# Minibinder mutations against a Sphingomonadaceae DUF4286 family protein

Target, a DUF4286 family protein from Sphingomonadaceae: MASYILVVPSNAKPGQDEEYNRWYDDTHLGDLLAIPGVTKGRRFNADPASPSPPEANYLAIYEIEAEDGAEVLAELGRRAQAGEMEISPTLDTASARMMLYKAR

Starting binder: MSKELAAKKLKEIAQMLRENGLNEMADKLEKLVRDIEEKGLSKKEIKKGLREFIEAFYQEIMKEIKSENKDSELVRVMLEIRFLAIKVLIEV

Predicted starting complex, target first:
């Protein structure tokens, strides 16, 4: 059993932030939290005080408890491709990244 | 996304599969790319073929994750490739 964070920066398509954030807050966070091993999730805005440009305007951080974090990522992808997770057309998919960090 | 851009991105993904020794999966995706380019598949047909590919690839990823001699770098590459394929599926 190990602890991870999954770090997910992404943007909305130009001009579509309101619907993107509504989908993310009202639907997407819950869908991620339903995946076995995902224990917490929280969203953040890029802050203008940041000395280095944030990678995207929005960031989600999920906490994961799992024996192998790769299995959690594989299940996430399965749910997305199977249509078990709604993916908003307002998501700029080119901006989206998934970065996994394991607790020291 | 246009059908032409989707075919280009899927071709790039197939090359990544080939370069990492995932030849059967690369063969499957290359066939889909040829069908897009030669048979003029609709976007609905492209999505269907891509879902079938991604489902087959998921099974290969899980086999590697569960194997006694798991190659962690191969798993990382497979997850990256799958993420790229899912992006195409979403945008087509």
């Amino acid at each position: 059993m190990a602890s991870y964070i999954l770090v997910v920066p992404s943007n909305a398509k130009p001009g579509q932030d309101e619907e993107y954030n509504r989908w993310y807050d009202d639907t997407h966070l819950g869908d991620l939290l339903a995946i076995p091993g995902v224990t917490k999730g929280r969203r953040f805005n890029a802050d203008p005080a940041s000395p280095s440009p944030p990678e995207a305007n929005y960031l989600a951080i999920y906490e994961i408890e799992a024996e192998d974090g790769a299995e959690v990522l594989a299940e996430l992808g399965r749910r997305a491709q199977a249509g078990e997770m709604e993916i908003s057309p307002t998501l700029d998919t080119a901006s989206a990244r998934m970065m996994l960090y394991k607790a020291r | 996304m246009s059908k032409e851009l989707a075919a280009k991105k899927l071709k790039e993904i197939a090359q990544m599969l080939r370069e990492n020794g995932l030849n059967e999966m690369a063969d499957k995706l290359e066939k889909l790319v040829r069908d897009i380019e030669e048979k003029g598949l609709s976007k609905k047909e492209i999505k269907k073929g891509l879902r079938e590919f991604i489902e087959a690839f998921y099974q290969e990823i899980m086999k590697e994750i569960k194997s006694e001699n798991k190659d962690s770098e191969l798993v990382r590459v497979m997850l990256e490739i799958r993420f790229l394929a899912i992006k195409v599926l979403i945008e087509v």

Every structure and outcome here is computed, and none is measured.

## 1. Mutant F83D/I86E/E91F

F83D, I86E and E91F likely make a far poorer binder than the running best, the starting design. In that design's helix 4, F83 rests against target A96, R97 and M98, I86 covers target G77, and E91 pairs with target K13. The mutant cannot be placed reliably, perhaps because acids replace hydrophobic contacts while a salt bridge disappears.

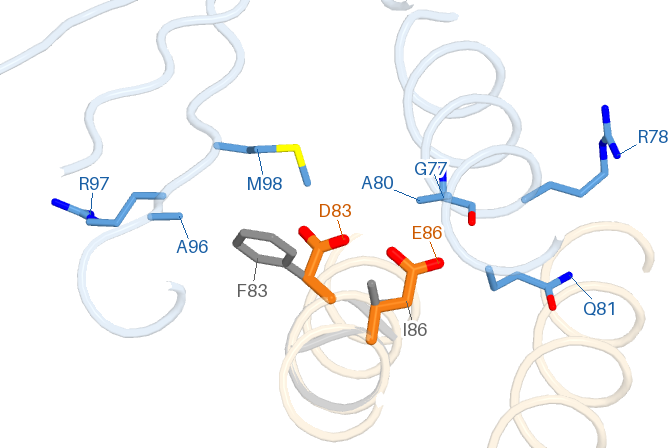
F83D and I86E, overlaid on the earlier pose near target G77, A96 and M98, with old side chains gray, new ones orange and target residues blue. Here and below, any dashes link polar atoms that lie close in one sampled model; the text counts only contacts that most of the models share.

## 2. Mutant E55Q/E91L

Owing to E55Q and E91L, the predicted complex weakens greatly and has no dependable arrangement. In the running best, helix 3's E55 hydrogen-bonds to target Q81, and E91 makes polar contacts with target K13 and T93. Glutamine can still hydrogen-bond and leucine's side chain cannot, but neither mutation is isolated.

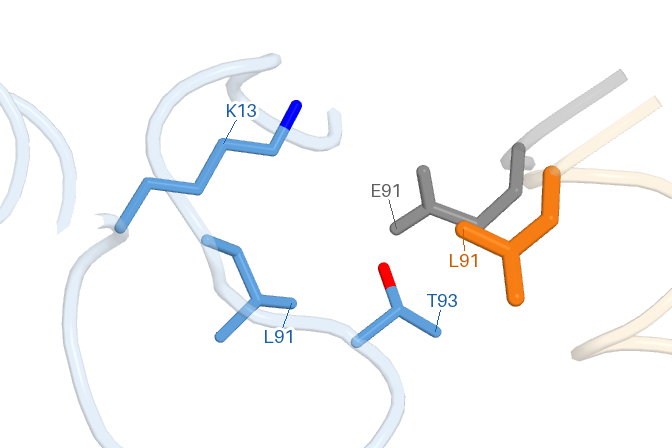
E91L beside target K13, L91 and T93.

## 3. Mutant L79F/R82I/F83Y

Following L79F, R82I and F83Y, the target is expected to be bound far worse than by the running best. Binder F79 keeps leucine's contacts with target A70, L73 and A74, and Y83 hydrogen-bonds to the backbone of target L73 and G77. However, I82 loses arginine's hold on target A74, G77 and R78. Links to target Q81, E71 and K13 also go, suggesting wider disruption.

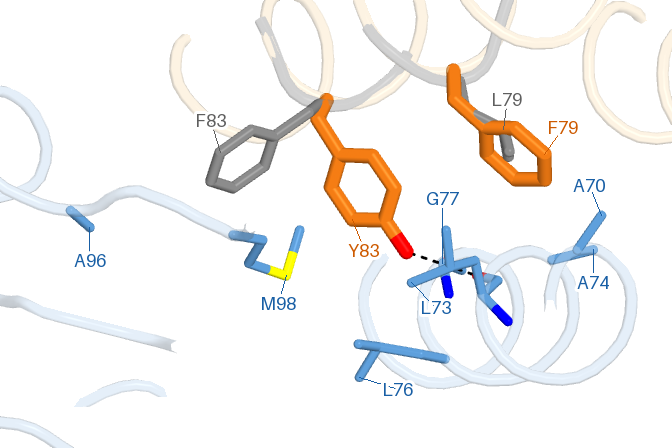
F83Y and L79F near target L73, A74, G77 and M98.

## 4. Mutant F83L/I86V/I90V

Assuming the binder acquires F83L, I86V and I90V, the modelled complex is much less stable, with no trustworthy placement. All shrink hydrophobic side chains on helix 4, including I90, which normally meets target I87 and T93. Hydrophobicity alone seems insufficient; these positions may also need their bulk.

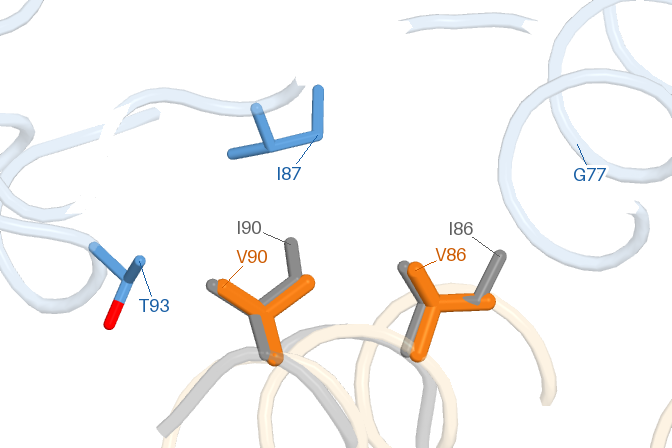
I90V and I86V near target G77, I87 and T93.

## 5. Mutant F83V/K87Q

F83V with K87Q vs. the running best: predicted to be much weaker, with the binder's position unresolved. Valine lacks the ring that meets target A96, R97 and M98. Glutamine is shorter than binder K87, which hydrogen-bonds to the backbone of target T93 and A96. Either loss of reach could be responsible.

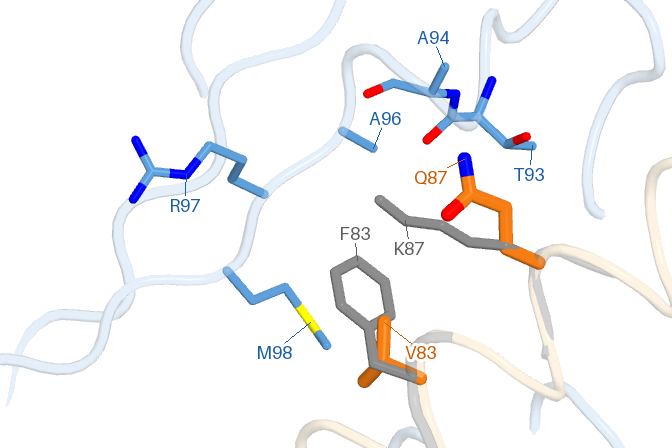
F83V and K87Q, overlaid on the earlier pose near target T93, A96 and M98.

## 6. Mutant A6V/V33I/E91D

Judged against the running best, A6V, V33I and E91D confer improved predicted binding. Binder positions 6 and 33, in helices 1 and 2, stay off the target. D91 keeps the hydrogen bond to target T93 but gives up the K13 salt bridge, which therefore looks dispensable.

Binder R82 trades its backbone hydrogen bond from target G77 to L73 and leans on A74, while binder K87 settles against target A96. Credit cannot be divided, and all three mutations carry forward.

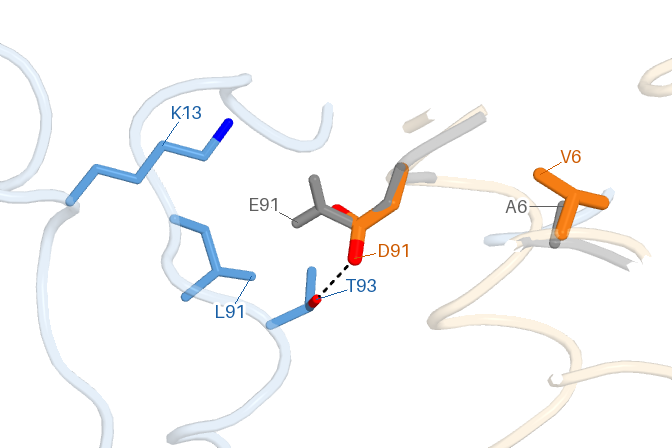
E91D and A6V, with target K13, L91 and T93.

## 7. Mutant M62Q

M62Q likely makes a poorer binder than the running best. Methionine in helix 3 lies against target E71, whereas glutamine hydrogen-bonds to it. The new bond apparently does not repay the lost nonpolar contact, perhaps because water already satisfies both polar groups.

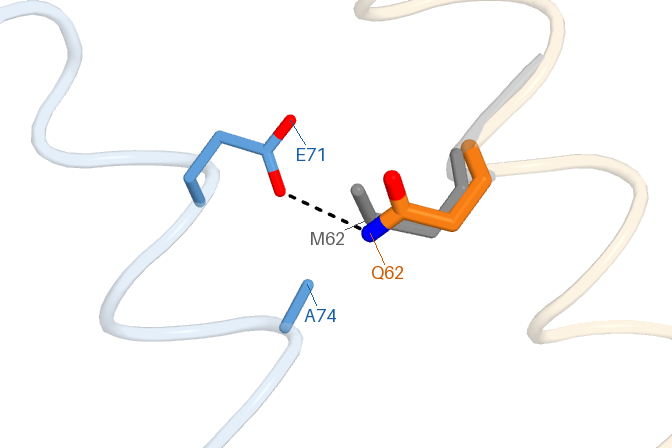
M62Q beside target E71 and A74.

## 8. Mutant K70R/V75F/L79I

Owing to K70R, V75F and L79I, the computed complex weakens sharply and its geometry becomes uncertain. In the running best, loop residue K70 pairs with target D68, V75 grazes target A70, and L79 nestles against target A70, L73 and A74. Arginine preserves the charge, so a bulky ring or altered branching at this small patch seems the likelier cause.

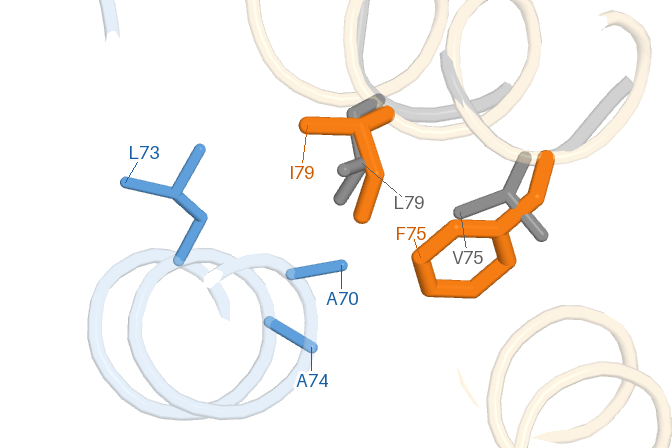
L79I and V75F near target A70, L73 and A74.

## 9. Mutant I61W/I65L

Following I61W and I65L, the target is predicted to be bound far worse, with no reliable docking. Before mutation, helix 3's I61 only skims target A74, while I65 meets target A70 and E71. Tryptophan may crowd the two helices apart, although this pair does not isolate it.

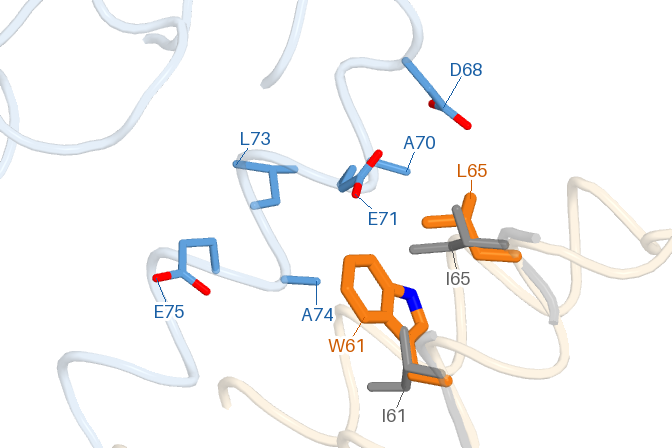
I65L and I61W, overlaid on the earlier pose near target A70, E71 and A74.

## 10. Mutant I65N/K70R/I90T

With I65N, K70R and I90T, the complex is expected to be much less stable, and no convincing arrangement emerges. Binder I65 and I90 normally cover target A70 and I87, respectively. Smaller, polar replacements plausibly loosen both ends of the interface.

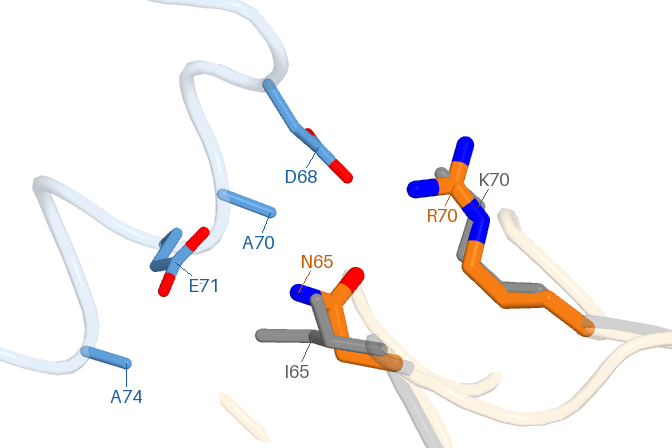
I65N and K70R, overlaid on the earlier pose near target D68, A70 and E71.

## 11. Mutant E55P/F83V/D91E

E55P, F83V and D91E vs. the running best: far weaker in the prediction, with no clear placement. Proline removes the group that hydrogen-bonds to target Q81 and may distort helix 3, while valine again removes the ring beside target M98. D91E merely restores the starting residue, making it a less likely culprit.

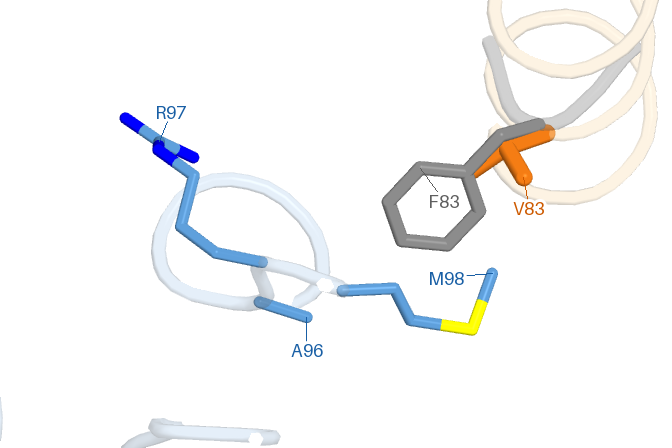
F83V, overlaid on the earlier pose near target A96, R97 and M98.

## 12. Mutant E55I/L79K

Judged against the running best, E55I and L79K greatly diminish predicted binding, leaving the binder's location in doubt. Isoleucine cannot replace glutamate's hydrogen bond to target Q81. Lysine brings a charge to nonpolar target A70, L73 and A74, where burying it would probably be costly.

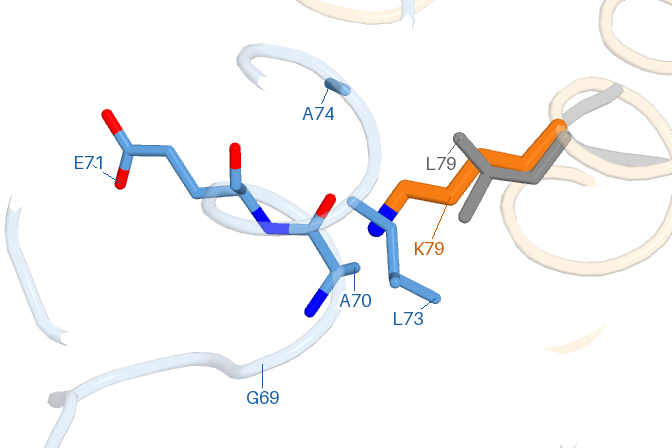
L79K, overlaid on the earlier pose near target A70, L73 and A74.

## 13. Mutant V77I

V77I is likely on par with the running best and is not kept. Although binder position 77 belongs to helix 4, neither side chain engages the target consistently, so the extra carbon has little to contribute.

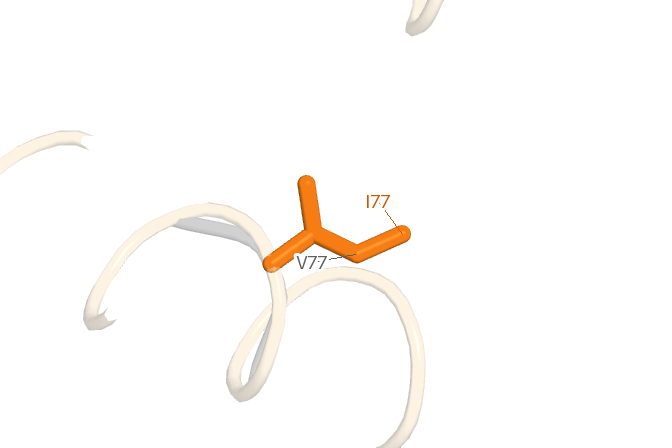
V77I, with no target residue close enough to draw.

## 14. Mutant G49K/K70R

Owing to G49K and K70R, the predicted complex strengthens. R70 preserves the salt bridge to target D68, and binder I86 gains contact with target Q81. Binder position 49 stays off the target, but replacing flexible glycine may steady helix 3. The contacts do not show which mutation helps. Both carry forward, and arginine now seems an unlikely cause of the setbacks in mutants 8 and 10.

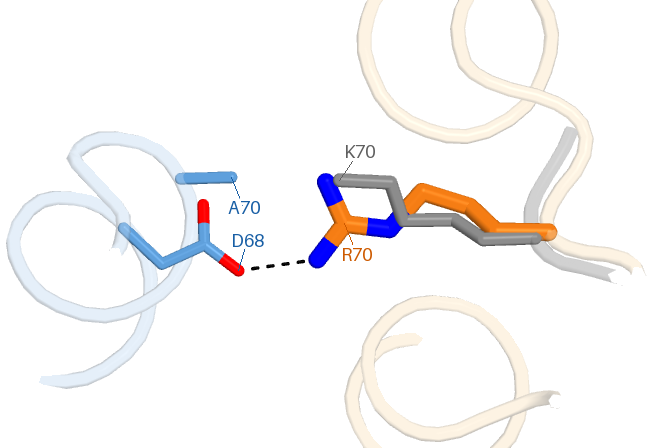
K70R beside target D68 and A70.

## 15. Mutant L5E

Following L5E, the target is expected to be bound about as well as by the running best. This helix 1 position makes no lasting target contact as leucine or glutamate, which probably explains its tolerance of a charge. The binder keeps L5.

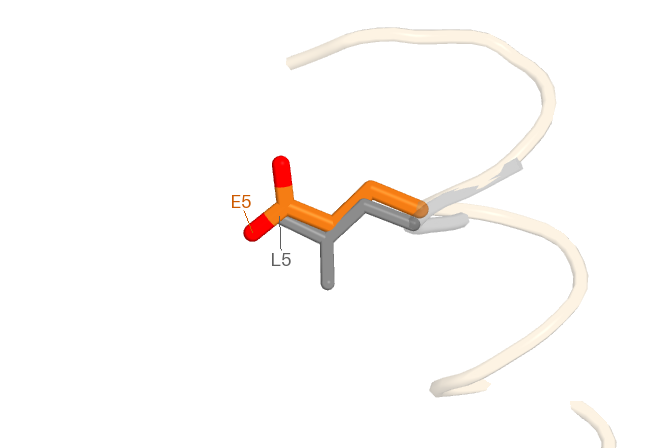
L5E, with no target residue near enough to show.

## 16. Mutant Y58A/R82K/I86L

Assuming the binder acquires Y58A, R82K and I86L, the modelled complex is less stable. Alanine loses tyrosine's contacts from helix 3 to target A74 and R78. K82 touches only target G77, without arginine's backbone hydrogen bonds, and binder M62 leaves target E71. L86 adds contact with target A80, apparently too little to compensate.

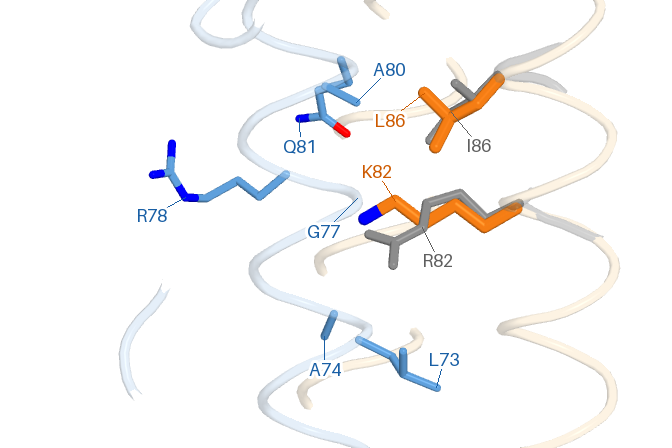
R82K and I86L near target A74, G77, A80 and Q81.

## 17. Mutant R82M

R82M vs. the running best: predicted to be stronger, and carried forward. Methionine stays against target A74 and G77 but gives up the hydrogen bonds to the backbone of target L73 and A74. Binder F83 shifts from target A96 and R97 toward L73, L76 and G77, while binder I86 leaves target Q81.

A flexible, uncharged side chain may cover this alanine and glycine surface without the cost of burying a charge. Branched isoleucine and charged lysine each lost contacts here, though in the company of other mutations.

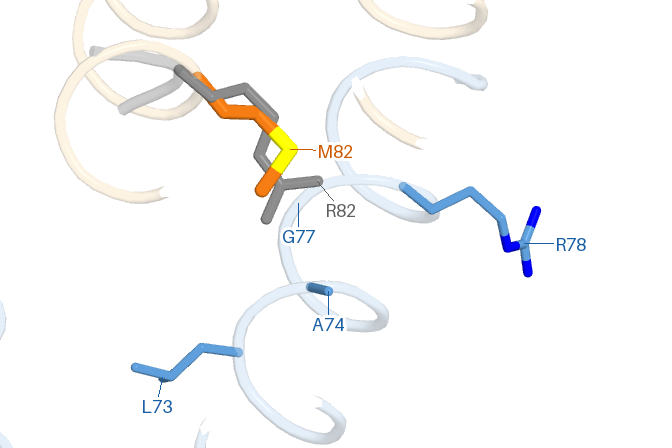
R82M beside target L73, A74, G77 and R78.

## 18. Mutant I65L

Judged against the running best, I65L confers essentially no change in predicted binding and is not kept. Leucine retains contact with target A70 and adds E71, so either hydrophobic shape seems adequate. This points toward I61W as the problem in mutant 9, although the background differs.

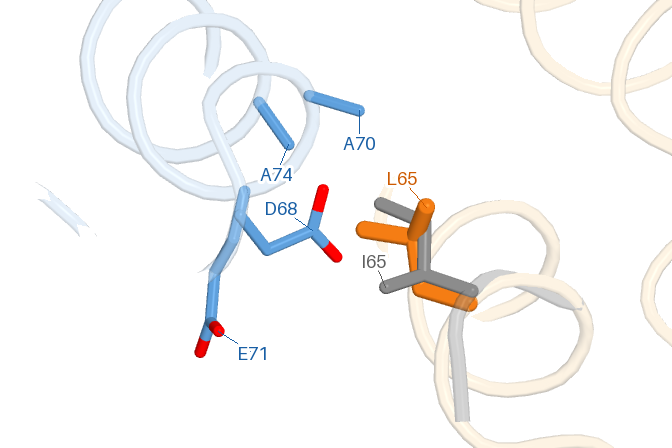
I65L beside target A70, E71 and A74.

## Resulting design

The best design is mutant 17, which carries A6V, V33I, G49K, K70R, R82M and E91D. It is predicted to bind far better than the starting design, with a confidently modelled interface.

Final binder: MSKELVAKKLKEIAQMLRENGLNEMADKLEKLIRDIEEKGLSKKEIKKKLREFIEAFYQEIMKEIKSENRDSELVRVMLEIMFLAIKVLIDV

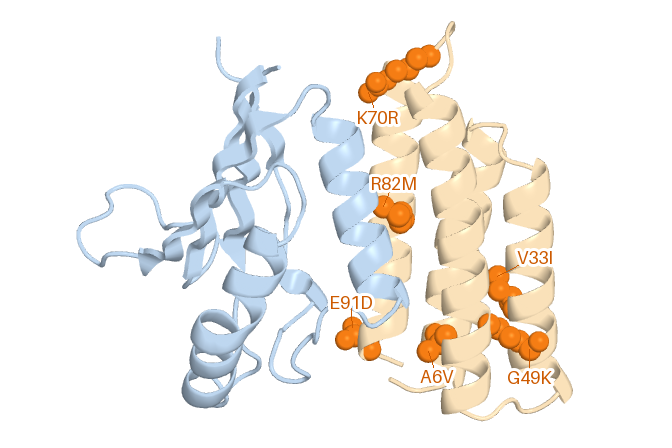
The whole final complex, with the target pale blue, the binder pale orange and side chains that differ from the start as orange spheres.

## What this target wants

The predictions favor hydrophobic coverage of the target helix from A70 to Q81 by binder helices 3 and 4. Binder L79, M82, F83 and I86 form the center, flanked by Y58, M62 and isoleucine or leucine at 65, while I90 reaches target I87. The clearest preferences, from single mutations, are methionine over arginine at 82 and over glutamine at 62.

Polar contacts surround this patch in the favored model. Binder R70 and K66 pair with target D68 and E71, binder R51 and E55 hydrogen-bond to target Q81, and binder K87 and D91 hold target T93, with K87 also reaching A96.

The predictions discourage charges at binder positions 79, 83 and 86, smaller side chains at 58, 83 and 90, large rings at 61 and 75, and loss of the acids at 55 and 91. These cautions come from combined mutations, so each remains tentative.